Q: The target is the TrmB N-terminal domain-containing protein, a transcription regulator, and the binder is a 70-residue minibinder. Here are the two chains to work from.
Target: MIYRYVHTIIVIKRNCIGDIEKILKEGKDPAEVLNVILRFLNFKPTEIKIYNILLKSSLTIKQIEKQLNLSERTIRKYIKRLEQEGFINKRVKQGKRLKYIYNAVPIQEVWKNAKNEIQKILDEITKTLERKDVAF
Starting binder: QSLAEAAARALMFLFERLEEVLREEEDEDDDDDDEERGRRRRRRRALIRLGRAAMRAFIDALDEFFERNQ

Co-folded model of the target and the binder:
């Protein structure tokens, strides 16, 4: 049971690393490398798409809704996670009403945050495999 | 062939070897003797140590990659 779970995680993570190797070999686009790193960290394709849209433009929730044709609830859920992980910022737009505009944190800064999370995933895998040695 | 590319290859190789050991451990039964199980556990722990070093090298190489492409 536990070996099958960890084995599945390791296969998924290895596949991500293989995709990074391929990108580095073919084009070395930093944004493409980072997108695979976000997959490694278990971000959903739509969350990654939102991040990439915000790299290009600063947008409100309504503007993101329009571009992706997704519900406001779904976008607010993904925005909340992206903000909590430090991948996007919000700021108050000038005006009479409080309105947030969102932008992506630059890819180099996101990488600095992401490498700590990669290390946590590896530590969890290691700890799980070490627990198996102790557990009967 | 960049440092990051080479480090990614090394890490994939070690993950593949670890996957093999985990499959062998999943297939263990009560008939396997203690020496066989012990060898598999020692190999797994060695692969984990090498994998952590390879991951550190990979992360360091990506640091350089993202630094260069600011």
């Amino acid at each position: 049971m536990i070996y099958r779970y960890v084995h599945t995680i390791i296969v998924i993570k290895r596949n991500c690393i293989g995709d990074i190797e391929k990108i580095l070999k073919e084009g070395k686009d930093p944004a493409e490398v980072l997108n695979v790193i976000l997959r490694f960290l278990n971000f959903k394709p739509t969350e990654i798409k939102i991040y990439n849209i915000l790299l290009k433009s600063s947008l409100t929730i309504k503007q993101i809704e329009k571009q992706l044709n997704l519900s406001e609830r779904t976008i607010r859920k993904y925005i909340k996670r992206l903000e909590q992980e430090g991948f996007i910022n919000k700021r108050v737009k000038q005006g009479k009403r409080l309105k947030y505009i969102y932008n992506a944190v630059p890819i180099q800064e996101v990488w600095k945050n992401a490498k700590n999370e990669i290390q946590k995933i590896l530590d969890e895998i290691t700890k799980t495999l070490e627990r198996k040695d102790v557990a009967f | 062939q960049s440092l990051a590319e080479a480090a990614a290859r090394a890490l994939m190789f070690l993950f593949e070897r670890l996957e093999e050991v985990l499959r062998e451990e999943e297939d263990e039964d009560d008939d396997d003797d203690d020496e066989e199980r012990g060898r598999r556990r020692r190999r797994r722990r060695a692969l984990i140590r090498l994998g952590r070093a390879a991951m550190r090298a990979f992360i360091d190489a990506l640091d350089e990659f993202f630094e260069r492409n600011q």
How does this starting design sit on the target?

A: It lays two helices, joined by a highly charged stretch, against helices of the target. The structures and binding effects discussed here are all inferred by computation, not observed. In the binder's first helix, L11, M12 and F15 pack around the target's I17, while E19 pairs with the target's R14. In the second, F58 covers the target's I17 and I20, and F65 and F66 fill a greasy area around the target's P30 and V33. Charge pairs frame this core: the binder's D63 with the target's K115, and the binder's R44 and R45 with the target's D133.

Q: The first round makes one swap in helix 2, I59->M. I59 packs on the target's W111 and K115. What happens?

A: I59->M is predicted to be harmless: it ranks about level with the template, which stays as it was. M59 still packs on the target's W111 and K115 and adds the target's I118. Both side chains are hydrophobic and of similar bulk, which probably explains the small effect.

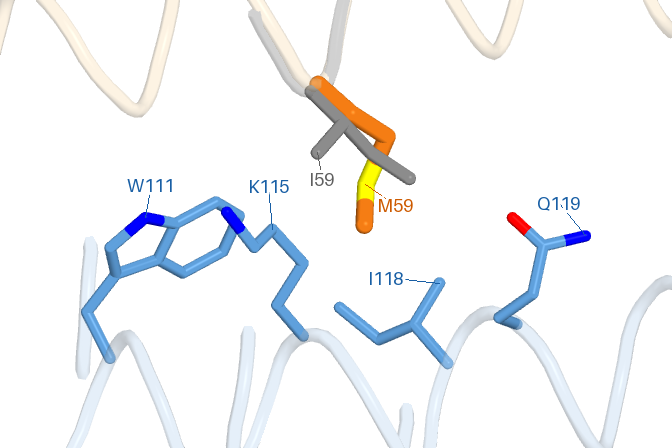
Close-up of I59->M, with the old side chain in gray, the new one in orange and the target's W111, K115, I118 and Q119 in blue. These views use one predicted model apiece and draw its polar contacts as dashes; the text counts only contacts that most of the models share.

Q: Next comes F65->N, near the end of helix 2. F65 sits among the target's L24, K28, P30 and V33. How does asparagine fare there?

A: F65->N is predicted to be strongly harmful, and the template is kept. The phenylalanine lies against a mostly hydrophobic patch, whereas N65 cannot be placed there with any confidence. A likely reason is that a small polar side chain gives up the greasy surface that the aromatic ring supplied.

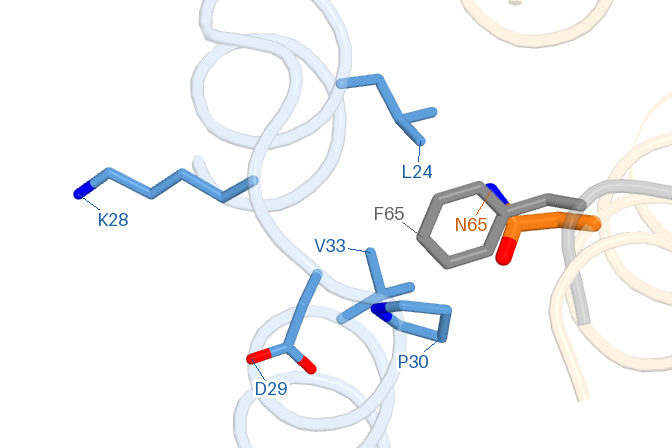
Close-up of F65->N beside the target's L24, K28, D29, P30 and V33.

Q: Now a charge reversal in helix 1, E5->R. E5 packs on the target's K25 but also lies near the like-charged E21 of the target. Which neighbor matters more?

A: E5->R underperforms in silico by a wide margin, so the template does not change. R5 actually touches more of the target, packing on its E21, L24 and K25. Elsewhere, though, the binder's R23 loses its hydrogen bond to the target's H7, and the binder's E19 and E25 each lose a packing contact. One plausible cause is charge: glutamate suits the target's K25, and arginine does not.

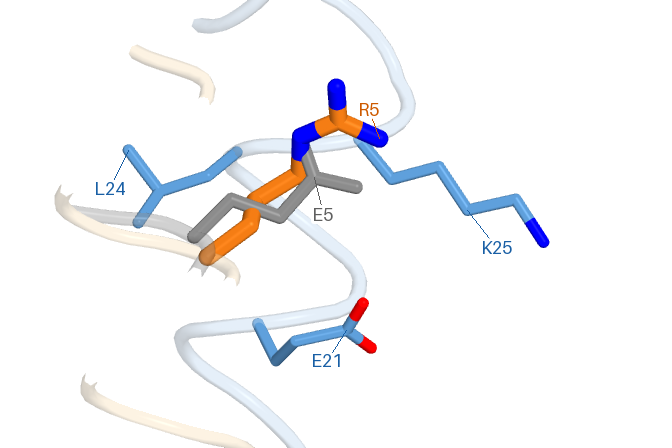
Close-up of E5->R with the target's E21, L24 and K25.

Q: The following round swaps G51->F in the middle of helix 2. G51 has no steady contact with the target. Does a large aromatic ring fit?

A: G51->F is predicted to stabilize the complex; it ranks better and becomes the new template. F51 packs on the target's L122 and T126, where glycine offered no side chain at all. Nearby, the binder's R52 gains a hydrogen bond to the target's T126. A few helix 1 contacts disappear, including one between the binder's F15 and the target's I17, but the added hydrophobic surface probably outweighs them.

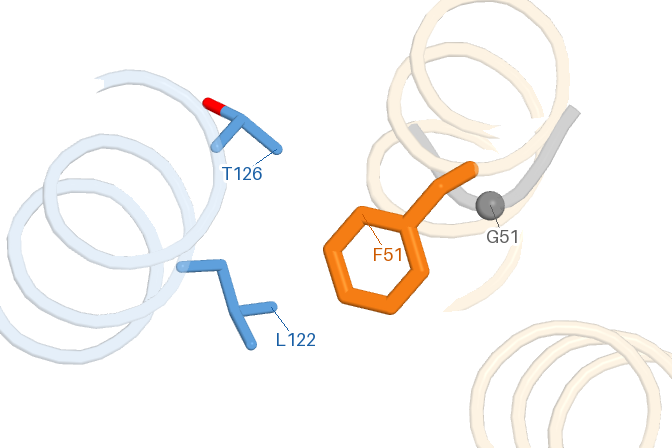
Close-up of G51->F with the target's L122 and T126.

Q: With F51 in place, the next swap is F15->I in helix 1. F15 now packs on the target's I10, K13 and R14. Is a smaller hydrophobic residue enough?

A: No, F15->I is predicted to be harmful, and the template stays. I15 keeps the target's I10 and R14 but loses K13. The binder's E16 picks up a salt bridge with the target's R14, yet the ranking still drops. The shorter, non-aromatic side chain probably covers this stretch less fully.

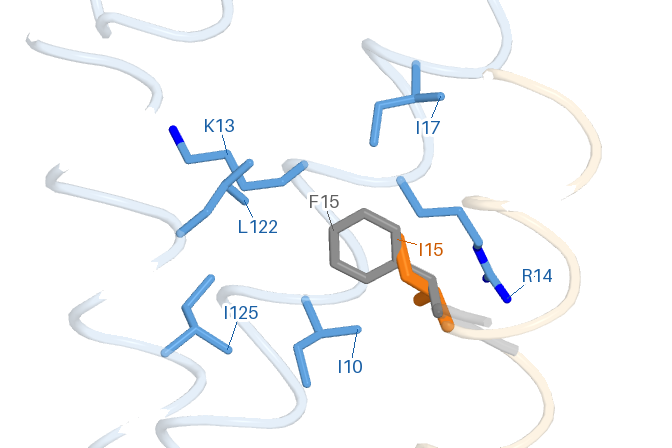
Close-up of F15->I with the target's I10, K13, R14, I17, L122 and I125.

Q: Two helix 1 swaps arrive together next: A4->F, where alanine packs on the target's L24, and E16->R, where glutamate packs on the target's R14. What does the pair do?

A: Together, A4->F and E16->R underperform the template in silico, so neither is carried forward. F4 still packs on the target's L24, with no new partner to show for its size. R16 puts a positive charge close to the target's positive R14, and the binder's E19 loses its packing on that same arginine. Repulsion at R14 may contribute, but the pair was not separated, so the blame cannot be assigned.

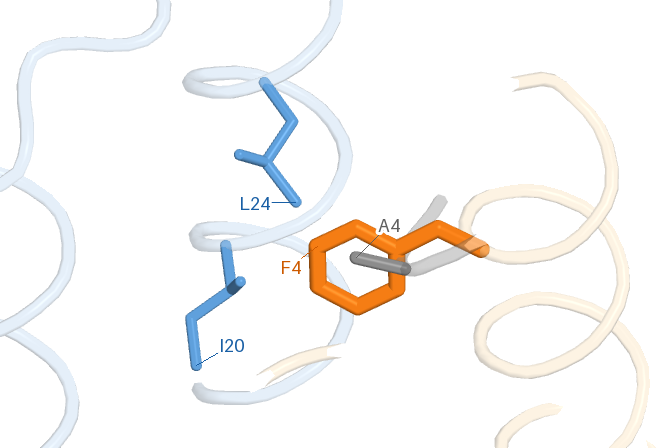
Close-up of A4->F with the target's I20 and L24.

Q: Position 59 returns with I59->V. In the current template, I59 packs on the target's K115 and Q119. Does trimming it matter?

A: I59->V is predicted to make no real difference, and the template is unchanged. V59 keeps the target's K115 and gives up Q119, while the binder's E25 gains packing on the target's Y3. Valine is only slightly smaller and just as hydrophobic, which fits the flat result.

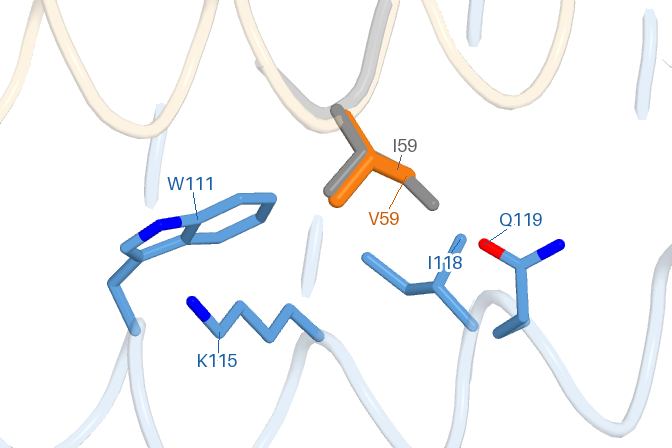
Close-up of I59->V with the target's W111, K115, I118 and Q119.

Q: One turn earlier in helix 2 is F58->I. F58 packs on the target's I17 and I20. Can isoleucine stand in for it?

A: F58->I is predicted to destabilize the complex severely, so F58 stays in the template. I58 still reaches the target's I17 but loses I20. Contacts shift in helix 1 too: the binder's M12 trades the target's E21 for R14, and the binder's E19 lets go of R14. The likeliest reading is that isoleucine is too small to cover both target isoleucines.

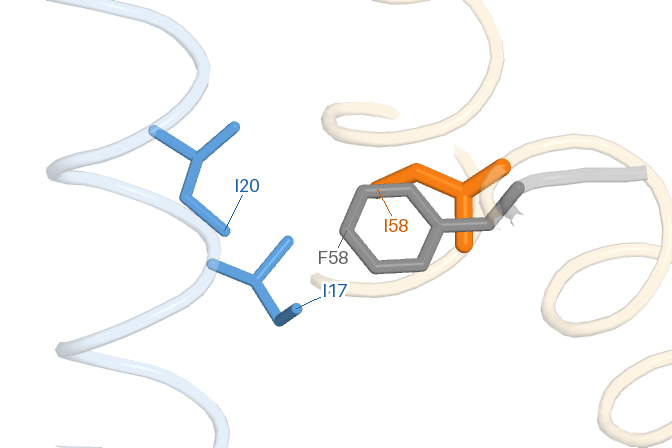
Close-up of F58->I with the target's I17 and I20.

Q: Back at position 65, the swap is now F65->Y. The phenylalanine there still packs on the target's L24, K28, P30 and V33. What does one added hydroxyl do?

A: F65->Y outperforms the template in silico and replaces it. Y65 keeps the target's L24, P30 and V33 but loses K28, and the binder's E26 gains packing on the target's Y3. Tyrosine preserves the aromatic ring, which explains why the site tolerates it. The contacts do not clearly show why it ranks higher.

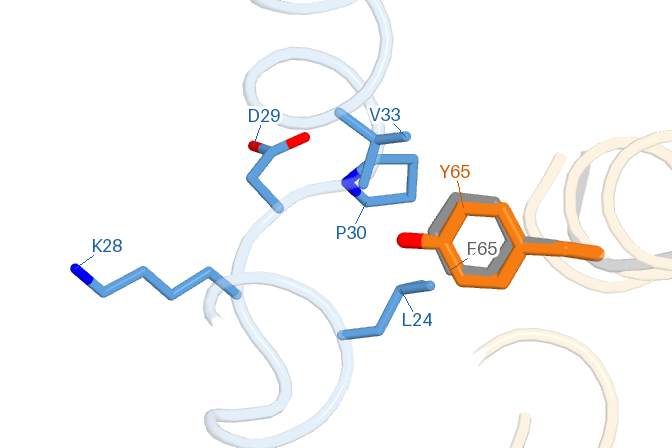
Close-up of F65->Y with the target's L24, K28, D29, P30 and V33.

Q: Next is R52->K, beside F51. R52 packs on and hydrogen-bonds to the target's T126, and forms a salt bridge with the target's E130. Does lysine do the same job?

A: Very nearly: R52->K is predicted to be harmless, ranking about even, and the template keeps R52. K52 loses the hydrogen bond but retains both the packing on the target's T126 and the salt bridge with the target's E130. Keeping the positive charge is probably what makes the exchange neutral.

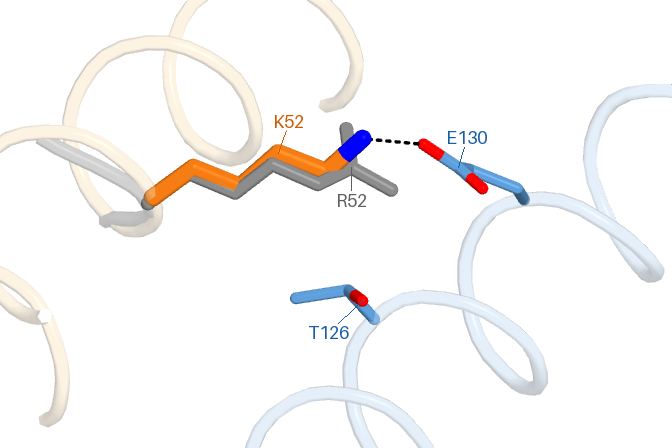
Close-up of R52->K with the target's T126 and E130.

Q: The same R52->K then appears alongside M12->R in helix 1. M12 packs on the target's R14, I17 and G18. How does the pair compare?

A: M12->R with R52->K is predicted to be helpful, and both swaps enter the template. R12 gives up the target's I17 and G18 but forms a salt bridge with the target's E21, while still packing on R14. K52 behaves as it did alone. Since R52->K by itself was neutral, the gain points to M12->R, perhaps through the new charge pair, though the two could also be working together.

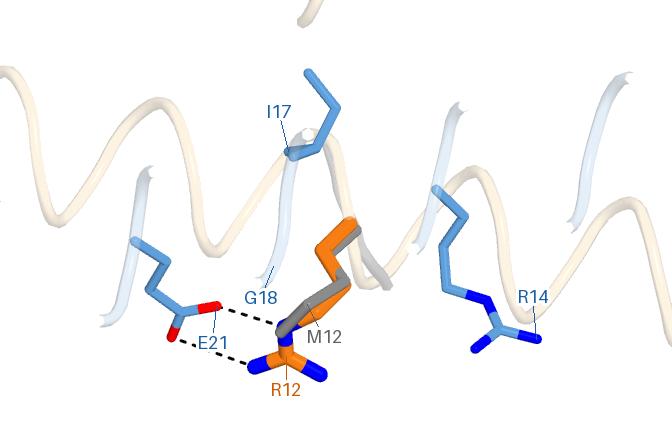
Close-up of M12->R with the target's R14, I17, G18 and E21.

Q: Another pair, both in helix 2: F51->L, where the ring packs on the target's L122 and T126, and Y65->W, where tyrosine packs on the target's L24, P30 and V33. Does the template change?

A: It does not; F51->L plus Y65->W ranks about the same in silico. L51 shows no steady contact with the target, and the binder's F15 also loses the target's K13 and L122. W65 holds on to all three of tyrosine's partners. The lost contacts might suggest a penalty, but none is predicted, and the contacts don't explain why.

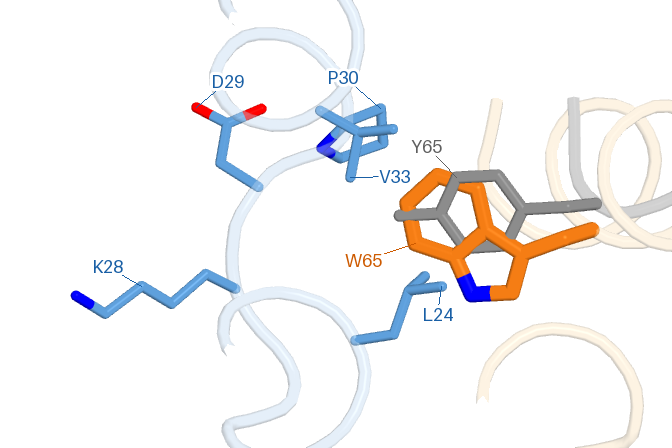
Close-up of Y65->W, from the paired round, with the target's L24, K28, D29, P30 and V33.

Q: Position 59 is tested with a polar residue, I59->T. Isoleucine packs on the target's K115 and Q119. Is the greasy side chain needed?

A: Apparently not: I59->T is predicted to be neutral, and the template stands. T59 packs on the target's W111 and K115 and hydrogen-bonds to the target's Q119. That polar contact may make up for the lost hydrophobic surface.

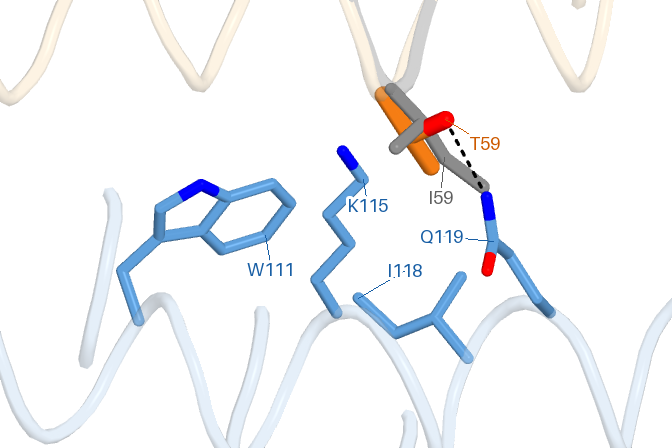
Close-up of I59->T with the target's W111, K115, I118 and Q119.

Q: Now K52->I. K52 packs on the target's T126 and pairs with the target's E130. What if the charge is traded for grease?

A: K52->I is predicted to destabilize the complex, so K52 remains in the template. I52 packs on the target's I125 and T126 but has no charge to offer E130. The binder's F15 also loses the target's K13 and L122. Loss of the salt bridge is a reasonable explanation, since arginine and lysine, which both form it, rank alike.

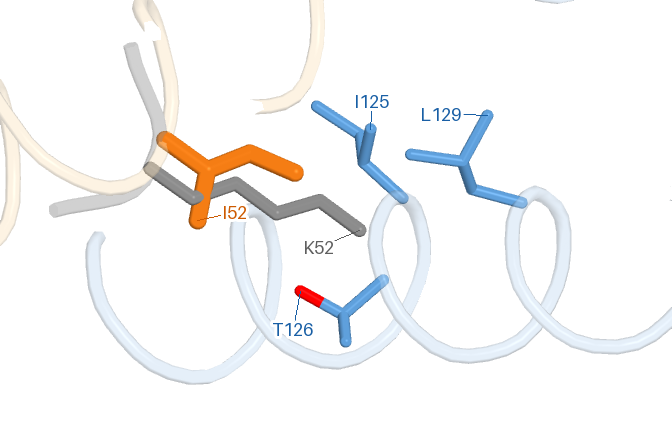
Close-up of K52->I, the old binder laid onto the new pose, with the target's I125, T126 and L129.

Q: Y65->W comes back on its own. Tyrosine packs on the target's L24, P30 and V33. Does the larger ring system help or hurt?

A: Neither: Y65->W performs on a par with the template in silico, and Y65 is retained. W65 keeps the same three target partners. The binder's N69 loses its packing on the target's P30, while the binder's R44 is no longer crowded by the like-charged K132 of the target. A broad aromatic side chain seems to suit this patch in either form.

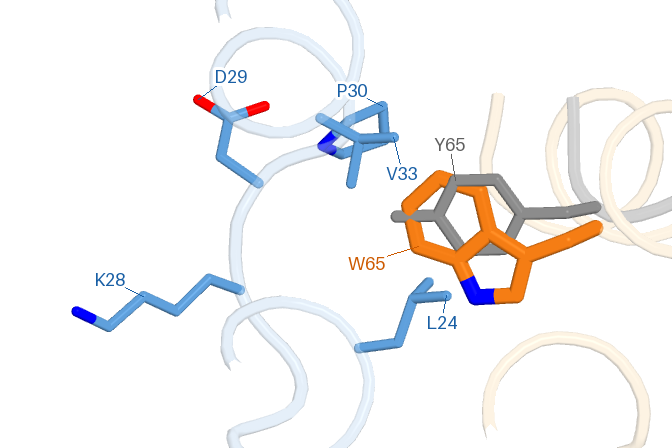
Close-up of Y65->W, tested alone, with the target's L24, K28, D29, P30 and V33.

Q: The next pair is R45->Y in helix 2 and Q70->N at the chain's end. R45 forms a salt bridge with the target's D133, and Q70 packs on the target's Q108. How do they do?

A: R45->Y and Q70->N together are predicted to be harmless, and the template is left alone. Y45 gives up the salt bridge, but its side chain hydrogen-bonds to the backbone of the target's E130 and packs on that residue. N70 still packs on the target's Q108. The new contacts may offset the lost charge pair, though the swaps were not tried separately.

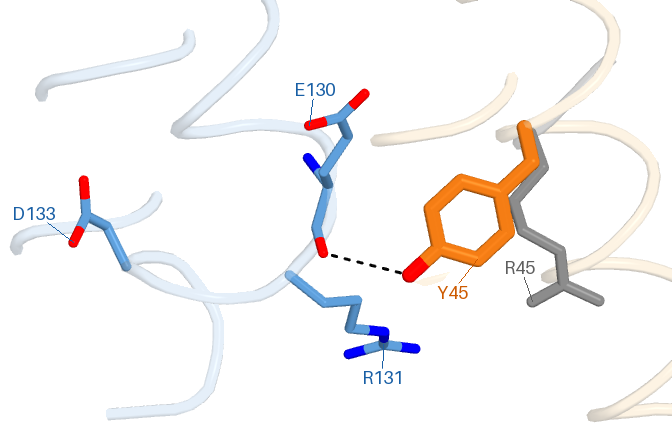
Close-up of R45->Y with the target's E130, R131 and D133.

Q: And E25->D with K52->F? E25 forms a salt bridge with the target's K132, and K52 has its pairing with the target's E130.

A: E25->D and K52->F together underperform the template in silico, and neither is kept. D25 packs on the target's Y3 and K132 but no longer forms the salt bridge. F52 makes only marginal contact with the target's D123, and its neighbor F51 loses the target's T126. Two lost charge pairs could account for the drop, but the round cannot say which swap matters more.

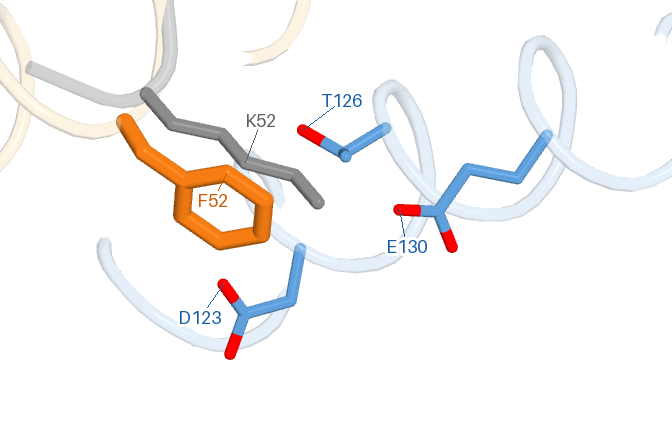
Close-up of K52->F with the target's D123, T126 and E130.

Q: Which design stands as the best overall, then?

A: It is the template carrying G51->F, F65->Y, M12->R and R52->K, predicted to be far better than the starting design.
Final binder: QSLAEAAARALRFLFERLEEVLREEEDEDDDDDDEERGRRRRRRRALIRLFKAAMRAFIDALDEYFERNQ

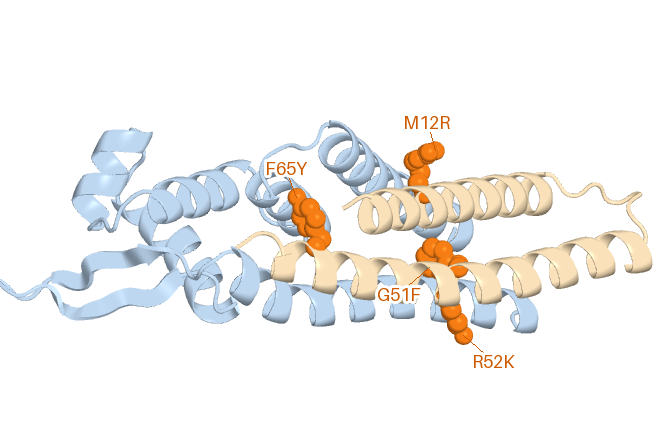
The whole final complex, target in pale blue and binder in pale orange, with the side chains that differ from the start as orange spheres.

Q: What does this target want from a binder?

A: The predictions favor an aromatic core flanked by matched charges. At 58 and 15, phenylalanine is preferred over isoleucine, facing the target's I17 and I20 and its I10, K13 and R14. Position 65 wants a broad aromatic against the target's L24, P30 and V33: tyrosine ranks above phenylalanine, tryptophan about equals tyrosine, and asparagine fails badly. Position 51 gains from phenylalanine over glycine, and leucine seems tolerated, though it was tried only alongside Y65->W.

Charge should answer charge. Position 52 does well with arginine or lysine facing the target's E130, and isoleucine there is predicted to be harmful. Arginine at 12 probably helps by pairing with the target's E21, with the caveat that it arrived together with R52->K. Glutamate at 5, near the target's K25, is strongly favored over arginine. A positive charge at 16, close to the target's R14, looks risky, but that evidence comes from a pair.

Some places are forgiving. Position 59 accepts isoleucine, methionine, valine or threonine, and position 45 may accept tyrosine in place of arginine, judging by one paired round. The things to avoid are shrinking the core aromatics, putting small polar groups into the greasy patch at 65, and giving up the positive charge at 52.